# Reviewing a nanobody against glycosyltransferase family protein 64 C3

The target was glycosyltransferase family protein 64 C3 from Arabidopsis thaliana, possibly a single domain of it. The site comprised helices and neighbouring loops, with many charged side chains among a few hydrophobic ones.

Target sequence: DPDPCDATNQREFQKLRSDQITVLINGYSEYRIPLLQTIVASYSSSSIVSSILVLWGNPSTPDQLLDQLYQNLTQYSPGSASISLIQQSSSSLNARFLPRSSVDTRAVLICDDDVEIDQRSLEFAFSVWKSNPDRLVGTFVRSHGFDLQGKEWIYTVHPDKYSIVLTKFMMMKQDYLFEYSCKGGVEMEEMRMIVDQMRNCEDILMNFVAADRLRAGPIMVGAERVRDWGDARNEEVEERVRDVGLSSRRVEHRKRRGNCIREFHRVMGKMPLMYSYGKVVNSVGEQGLCRKAGKLVFCDRD

Starting nanobody (VHH): QVQLQESGGGLVQPGGSLRLSCAASGFTFSDYWMSWVRQAPGEGREWVSDISGSGGYTYYADSVKGRFTIARDNVKNTLYLLMDSLKSDDTAVYYCARELYYDSSDEGYFDYWGQGTQVTVSS

Computed backbone of the complex, before any changes:
């Protein structure tokens, strides 16, 4: 019965836990349940994870399968993190960003059911976020751009800058859940409807929200080991899947996300996305190579 | 149980026209983007076109743009592909596919497919 947008239920930032994060992970594909279970177990093993909320968005999934999923999530996930399985009332992608009273941490990690990241890199990302709590922090980035020939905003990848963190791994201040879902009036309502129409682009819209509020770009962090199972080229787990990514479809997908950027720009009347440069990495000793006694070694080494 | 069943294929001469249909059941049809994908003999699958749940957005592969029109009827839960100016290169099995729901993927995925309908363009 709680209204997620009742502002009297918002907790002061200072009273939220500063030493841990809440993981919000989407699940939809029944074929990915074994991978989802592995990913949840991995996150649960980290001391910085307070709770994990698995947000199940497929309304066609049988209750028996969801019961088995929940049992497996709790049985095979070591550690003290609480684990919840939430069957969403709709298939809307906007629902992944609903404020939830069970989130008692300053930071949330938004992630998908197809990305694995190692524990040291998770902890490093949290350290970077703690130094930059108003910024979106993530491992996967993209860019907006302006196509001069077409005279339009596009979704793209630049080699030396970025403006968009993907929900594959997006760490953020939990306040952004309320900002996205509950504020911005009719403009945000229209933009959330665009996300529903596109069945896409909630990550881009969150980047718009954060950039508009902060007037700064996101932060990319490096990871020591990451696996992105969303790449259709990985066949080991999916050998009976008949659908792999189609090259002509990648162009359509980028055009669709470019359309989202143009629609969000039209609704807001401005382009709040800002570029960031560089990647933060967990490495002190790799400052280039120097020749010492005829050998190449890292510089600034005793 | 999600089911997709194509129909309307056949043999046509170059320059001819054909309308394919795909009957959908077992899910809320209007919530999903739908695609047509084709596979020519001895070749891989080629994405042809897609359409948003409401029908308000459509996209086409360059090879068919201007000749093919995708449409849907959300009352009848039916997807269509209207094919004009057919060429021999259009000979293929045509599949109806439901888009997998992932927002951050650079590649789209289809979680359910029909069994296909054969289109043959021969002179």
């Amino acid at each position: 019965d709680p209204d997620p947008c009742d502002a009297t239920n918002q907790r002061e930032f200072q009273k939220l836990r500063s030493d841990q994060i809440t993981v919000l992970i989407n699940g939809y594909s029944e074929y990915r349940i074994p991978l989802l279970q592995t990913i949840v177990a991995s996150y649960s093993s980290s001391s910085i994870v307070s709770s994990i909320l698995v947000l199940w968005g497929n309304p066609s999934t049988p209750d028996q399968l969801l019961d088995q999923l929940y049992q497996n999530l709790t049985q095979y996930s070591p550690g003290s993190a609480s684990i919840s399985l939430i069957q969403q009332s709709s298939s809307s992608l906007n629902a992944r960003f609903l404020p939830r009273s069970s989130v008692d941490t300053r930071a949330v990690l938004i992630c998908d059911d197809d990305v694995e990241i190692d524990q040291r890199s998770l902890e490093f990302a949290f350290s970077v976020w703690k130094s930059n709590p108003d910024r979106l922090v993530g491992t996967f980035v993209r860019s907006h751009g302006f196509d001069l020939q077409g005279k339009e905003w596009i979704y793209t990848v630049h080699p030396d800058k970025y403006s968009i963190v993907l929900t594959k791994f997006m760490m953020m201040k939990q306040d952004y859940l309320f900002e996205y879902s509950c504020k911005g009036g009719v403009e945000m309502e229209e933009m959330r409807m665009i996300v529903d129409q596109m069945r896409n682009c909630e990550d881009i819209l969150m980047n718009f929200v954060a950039a508009d509020r902060l007037r700064a770009g996101p932060i990319m962090v490096g990871a020591e080991r990451v696996r992105d199972w969303g790449d259709a080229r990985n066949e080991e787990v999916e050998e009976r899947v008949r659908d792999v990514g189609l090259s002509s479809r990648r162009v359509e997908h980028r055009k669709r996300r470019g359309n989202c950027i143009r629609e969000f720009h039209r609704v807001m009347g401005k382009m709040p996305l800002m570029y960031s440069y560089g990647k933060v990495v967990n490495s002190v000793g790799e400052q280039g190579l120097c020749r010492k006694a005829g050998k190449l070694v890292f510089c600034d080494r005793d | 149980q999600v089911q997709l069943q194509e129909s309307g294929g056949g043999l046509v001469q170059p320059g001819g026209s054909l309308r394919l249909s795909c009957a959908a059941s077992g899910f809320t049809f209007s919530d999903y983007w739908m695609s047509w994908v084709r596979q020519a003999p001895g070749e891989g699958r080629e994405w042809v076109s897609d359409i948003s749940g409401s029908g308000g957005y459509t996209y086409y592969a360059d090879s068919v743009k201007g000749r093919f029109t995708i449409a849907r009827d959300n009352v009848k839960n039916t997807l269509y592909l209207l094919m004009d100016s057919l060429k021999s290169d259009d000979t293929a099995v045509y599949y109806c596919a439901r888009e997998l729901y992932y927002d951050s993927s650079d590649e789209g995925y289809f979680d359910y497919w029909g069994q296909g309908t054969q289109v043959t363009v021969s002179s």

Residues are numbered sequentially along each chain, without an antibody numbering scheme. Every structure was computed, and every effect rests on a computed assessment of the interface, with nothing measured. Each variant was made from the incumbent, the best design up to that point, and compared with it.

## The middle of CDR3

The first variant changed binder serine 104 to threonine and aspartate 106 to glycine, and the predicted effect was neutral. Ser104 had hydrogen-bonded to target Asp112. In a shifted pose, Thr104 rested against that residue and hydrogen-bonded to target Arg32 and Asp113. Position 106 traded a salt bridge with target Arg142 for a backbone hydrogen bond to target His253.

Elsewhere, binder Arg45 reached the target loop from Asp243 to Gly245, while binder Glu107 lost its salt bridge to target Arg250. Gains and losses may have cancelled, and the starting design remained the incumbent.

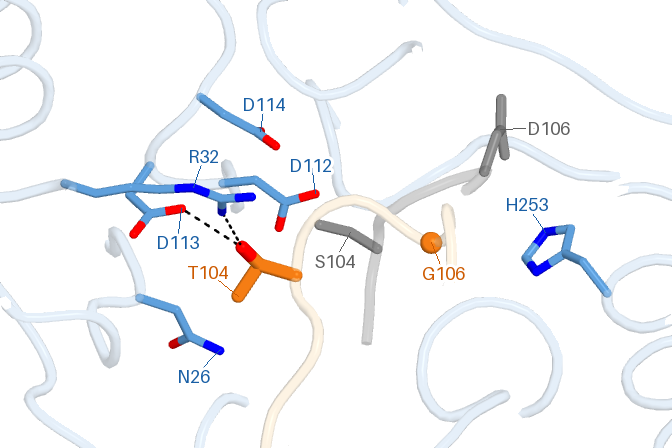
Serine 104 to threonine and aspartate 106 to glycine near target Arg32, Asp112, Asp113 and His253, with the old binder laid onto the new pose, old side chains gray, new ones orange and target residues blue. In every panel, a dashed line is a polar contact in that particular model; only those that persist from model to model count as bonds in the text.

Changing binder tyrosine 101 to glutamate, again with aspartate 106 to glycine, had a negative predicted effect. The tyrosine had lain against target Tyr28, Ser91 and Arg199, whereas glutamate kept only Tyr28. Gly106 gave up the salt bridge and merely grazed target His253. Since that glycine had been tolerated in the previous variant, the loss of the broad aromatic ring was the likelier cause, although it was not tested alone.

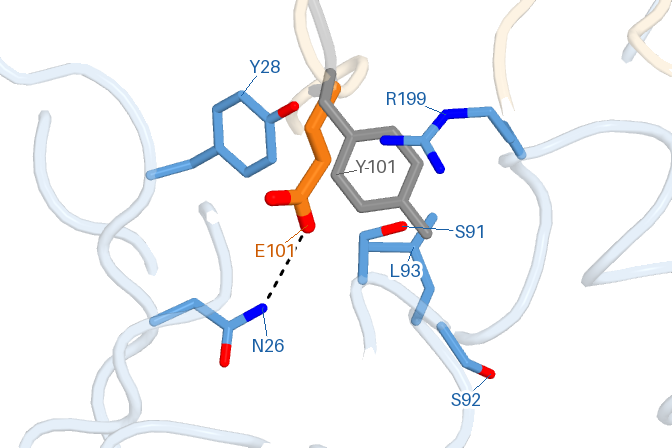
Tyrosine 101 to glutamate, shown with target Tyr28, Ser91 and Arg199.

When binder serine 104 to arginine accompanied aspartate 106 to glycine, the predicted effect was negligible. The longer side chain exchanged the hydrogen bond to target Asp112 for a salt bridge with target Glu202, but also brought its positive charge close to target Arg96. That repulsion, or the missing salt bridge at 106, may have offset the new attraction. The variant was not kept.

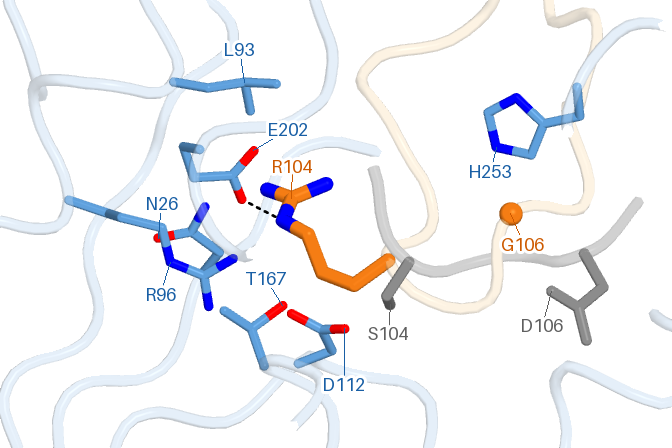
Serine 104 to arginine and aspartate 106 to glycine among target Arg96, Asp112, Glu202 and His253.

Binder serine 105 to glycine, paired with aspartate 106 to glycine, was likewise neutral in its predicted effect. The backbone hydrogen bond to target His253 passed from position 105 to 106, leaving Gly105 with only glancing contacts. The incumbent stayed, and the salt bridge to target Arg142 appeared dispensable.

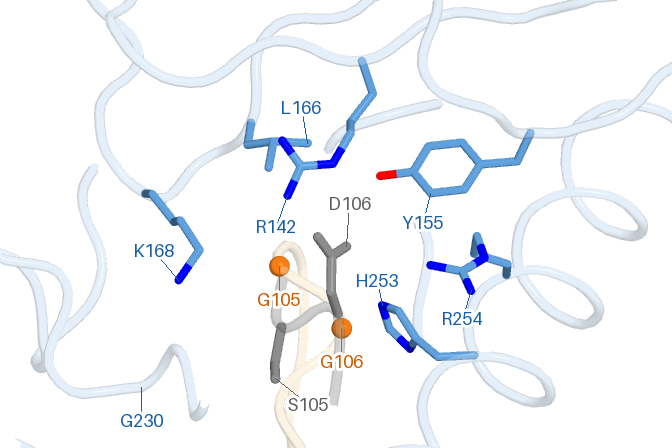
Serine 105 to glycine and aspartate 106 to glycine beside target Arg142, Lys168 and His253.

## CDR2 and the helix around target Lys255

Binder tyrosine 59 to tryptophan, made alone, had a strongly negative predicted effect. Tyrosine had lain along target Glu252, Lys255 and Arg256 and hydrogen-bonded to Asn259. Tryptophan kept Glu252 and Lys255 and reached target Met198, but lost Arg256 and Asn259. Binder Trp33 also lost its hydrogen bond to the Met198 backbone. The larger ring probably fitted this helix face poorly and disturbed its neighbours.

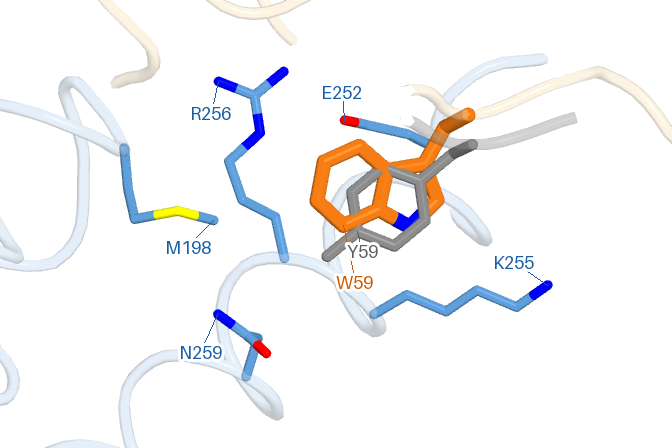
Tyrosine 59 to tryptophan against target Met198, Glu252, Lys255, Arg256 and Asn259.

## CDR3 and CDR1 around target Arg199

The next variant combined binder tyrosine 101 to arginine with aspartate 106 to glycine. Its predicted effect was slightly positive, and it became the incumbent. The contacts did not explain the gain. Arg101 abandoned the tyrosine's packing and sat near the like charges of target Arg249 and Arg256, while Gly106 only brushed target Gly230 and His253.

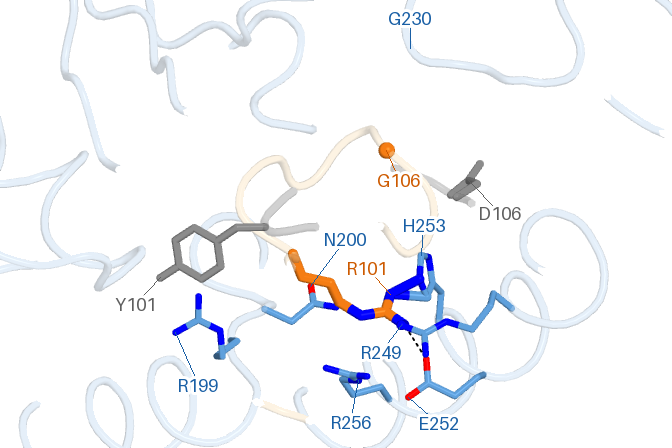
Tyrosine 101 to arginine and aspartate 106 to glycine, with target Arg199, Arg249, His253 and Arg256.

Returning binder arginine 101 to tyrosine while changing serine 105 to threonine gave a slightly negative predicted effect. The pose shifted, and the restored tyrosine only skimmed target Leu93 and Arg199, without recovering its original packing. Thr105 settled against target Lys168, which serine had scarcely reached. Neither change could be blamed separately, and neither was kept.

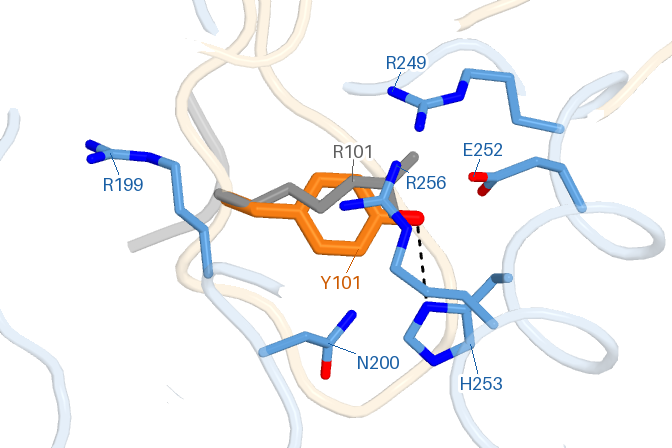
Arginine 101 to tyrosine near target Arg199, Arg249 and Arg256.

For binder aspartate 31 to tryptophan in CDR1, the predicted effect was neutral. Aspartate had made a backbone hydrogen bond to target Arg199. Tryptophan instead covered target Ser91, Ser92 and Arg199 and hydrogen-bonded to Ser91. As the pose moved, binder Arg101 gained a salt bridge to target Asp113 but approached target Arg32, and binder Tyr102 left target Tyr28. More contact at one position thus brought no net advantage, and Asp31 stayed.

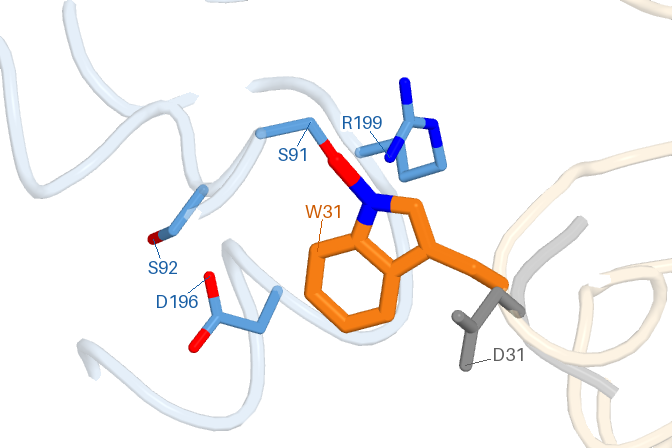
Aspartate 31 to tryptophan beside target Ser91, Ser92 and Arg199.

Binder arginine 101 to tyrosine was then paired with serine 105 to tyrosine, and the predicted effect was slightly negative. In a shifted pose, Tyr101 lay against target Arg32, while Tyr105 replaced serine's faint contacts with packing against target Arg142, Lys168 and Asp231. Binder Tyr102 moved from target Tyr28 to Asn200, Arg249 and Glu252. Both reversions at 101 had fallen slightly short, suggesting a modest preference for arginine over tyrosine in this setting, though both also altered 105. The incumbent was unchanged.

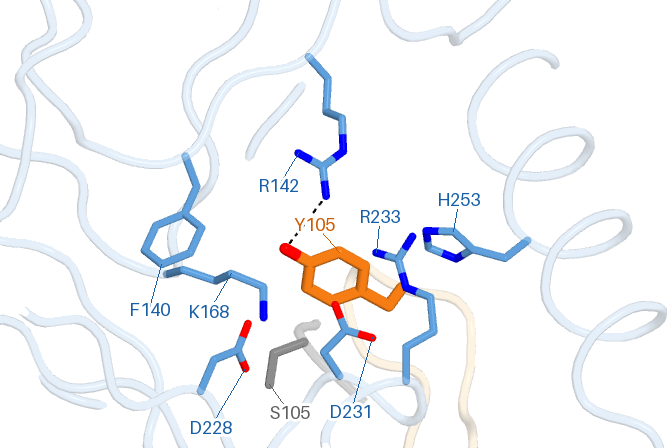
Serine 105 to tyrosine near target Arg142, Lys168 and Asp231, with the old binder laid onto the new pose.

## The helix face and the flanks of CDR3

Binder tyrosine 59 to phenylalanine, together with serine 104 to glycine, had a positive predicted effect, and both changes were carried forward. Without the hydroxyl, the ring at 59 packed against target Asn259 instead of hydrogen-bonding to it, keeping target Lys255 and Arg256 but leaving Glu252. Gly104 lost the hydrogen bond that serine had by then formed with target Thr167.

The pose shifted, bringing binder Trp47 against target Lys255 and binder Tyr57 into a hydrogen bond with target Glu263, while binder Asp50 lost its salt bridge to target Arg249. A less polar ring, a more flexible CDR3 or both may have allowed a better fit.

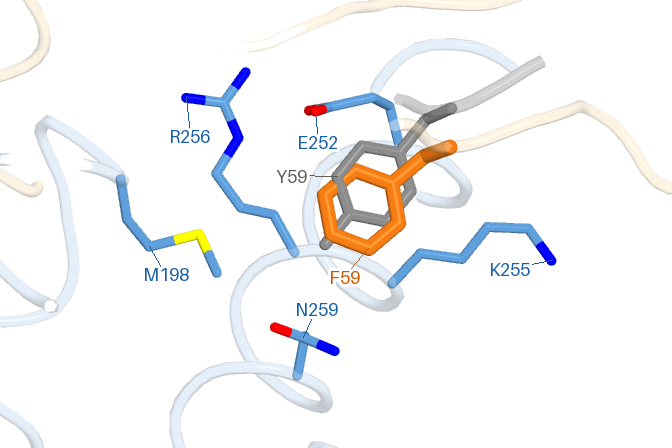
Tyrosine 59 to phenylalanine along target Glu252, Lys255, Arg256 and Asn259.

Another variant changed binder phenylalanine 59 to tyrosine, arginine 101 to tyrosine and glycine 104 to aspartate. The predicted effect was strongly negative, although the local contacts looked reasonable. Tyr59 regained its hydrogen bond to target Asn259, and Asp104 formed a salt bridge with target Arg142. Arg101 had come to hydrogen-bond with target Tyr28 and Ser91 and lie against Arg199. Its replacement packed against target Tyr28 and Leu93 and bonded to the Ser91 backbone.

However, the pose moved, binder Trp47 and Asp62 lost their contacts with target Lys255, and binder Tyr57 lost its bond to target Glu263. Those losses along the helix may have outweighed the new polar contacts, and the variant was dropped.

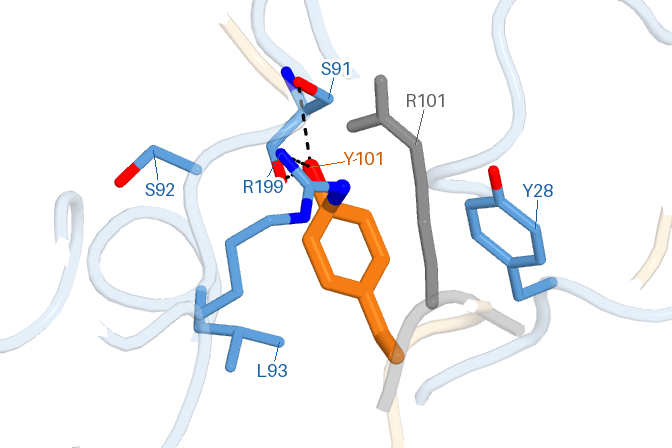
Arginine 101 to tyrosine among target Tyr28, Ser91, Leu93 and Arg199.

Changing binder arginine 101 to phenylalanine, glycine 106 to lysine and tyrosine 109 to tryptophan produced a positive predicted effect and a new incumbent. With another shift in pose, Phe101 lay against target Tyr28, Ser91 and Arg199, giving up arginine's hydrogen bonds but removing a like charge beside Arg199. Tyr109 had packed only against target Arg249, whereas tryptophan also spanned target Val244 and Glu252. Lys106, like the glycine before it, hardly met the target. The aromatic changes were therefore plausible contributors, but none of the three changes was isolated.

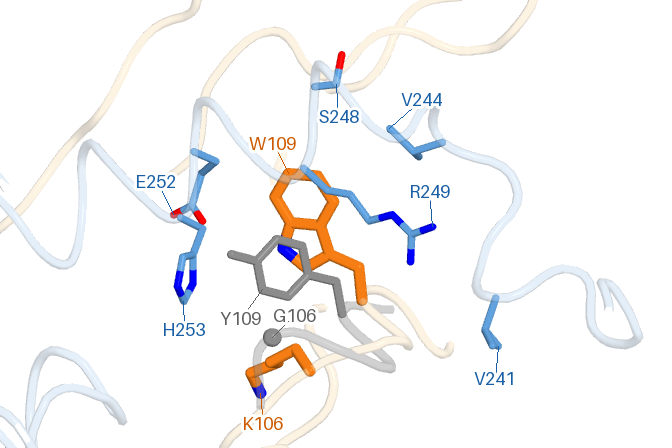
Tyrosine 109 to tryptophan and glycine 106 to lysine, with target Val244, Arg249, Glu252 and His253.

## The surface around target Met198

Binder tryptophan 33 to glutamate had a strongly negative predicted effect and was discarded. The tryptophan had hydrogen-bonded to the backbone of target Gln197 and nestled against target Met198, Arg199 and Arg256. With glutamate, the complex could not be modelled with confidence. Despite the nearby arginines, this position seemed to need a broad ring with a hydrogen-bond donor more than a complementary charge.

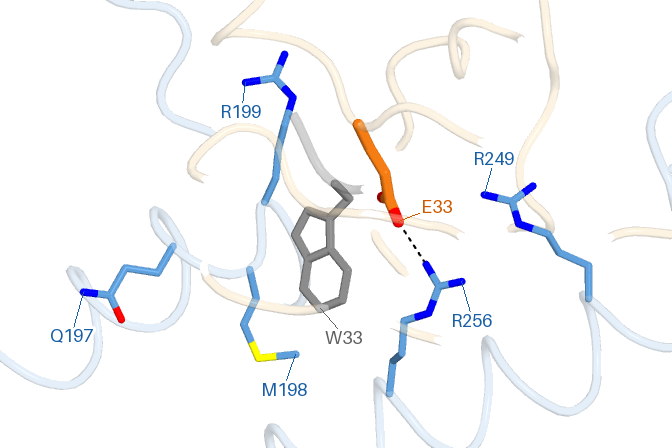
Tryptophan 33 to glutamate, shown with target Gln197, Met198, Arg199 and Arg256.

Binder tyrosine 57 to glycine, phenylalanine 59 to glutamine and tryptophan 109 to leucine came together, and their predicted effect was also strongly negative. Gly57 made no stable contact where tyrosine had engaged target Gln197, Met198 and Glu263. Gln59 exchanged broad packing for contact with target Glu252 alone, including a hydrogen bond. Leu109 left the tryptophan's patch and only grazed target Tyr31, Arg32 and Leu246. The nanobody adopted a different pose, suggesting that these rings had collectively held it in place.

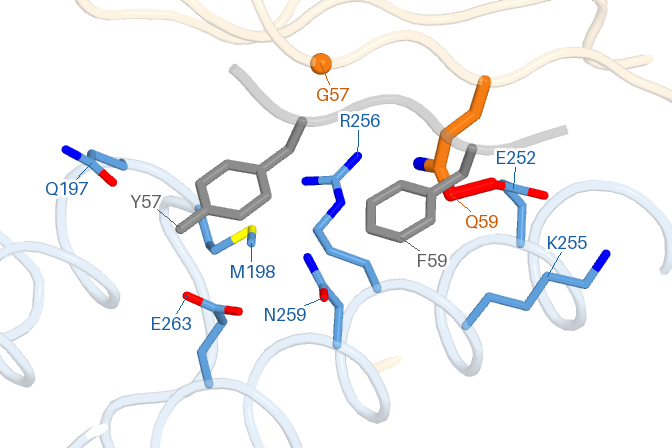
Phenylalanine 59 to glutamine and tyrosine 57 to glycine near target Met198, Glu252, Lys255 and Glu263.

## The interface as a whole

The best design carried Phe59, Phe101, Gly104, Lys106 and Trp109. Relative to the start, their combined predicted effect was strongly positive, and the interface was modelled with confidence.

Final sequence: QVQLQESGGGLVQPGGSLRLSCAASGFTFSDYWMSWVRQAPGEGREWVSDISGSGGYTFYADSVKGRFTIARDNVKNTLYLLMDSLKSDDTAVYYCARELFYDGSKEGWFDYWGQGTQVTVSS

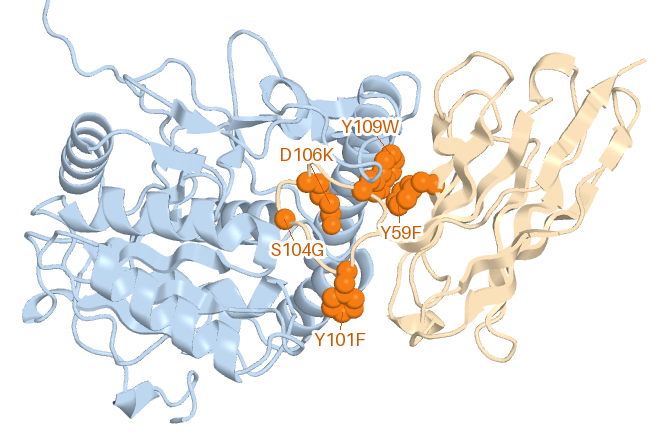
The whole final complex, with the target pale blue, the binder pale orange and side chains that differ from the start as orange spheres.

The predictions favored aromatic surfaces laid across this charged site, where long arginine and lysine side chains offer packing as well as charge. Binder Trp33 and Tyr57 covered the region around target Met198, and Phe59 lay along the helix bearing target Lys255. In CDR3, Phe101 and Tyr102 met target Tyr28, while Trp109 and Phe110 met target Val244. Acidic residues supported this packing, with binder Asp50 and Glu99 paired to target Arg256 and binder Asp62 to target Lys255. Framework Arg45, Trp47 and Trp113 extended the interface along target residues 243 to 252.

Binder positions 31 and 104 to 106 appeared more permissive, with glycine at 104 part of the favored combination, and a new salt bridge from 104 was no guarantee of improvement. The predictions most clearly disfavored glutamate at 33 and tryptophan at 59. With less certainty about individual causes, they also argued against glutamate at 101 and against stripping the rings from 57, 59 and 109 together.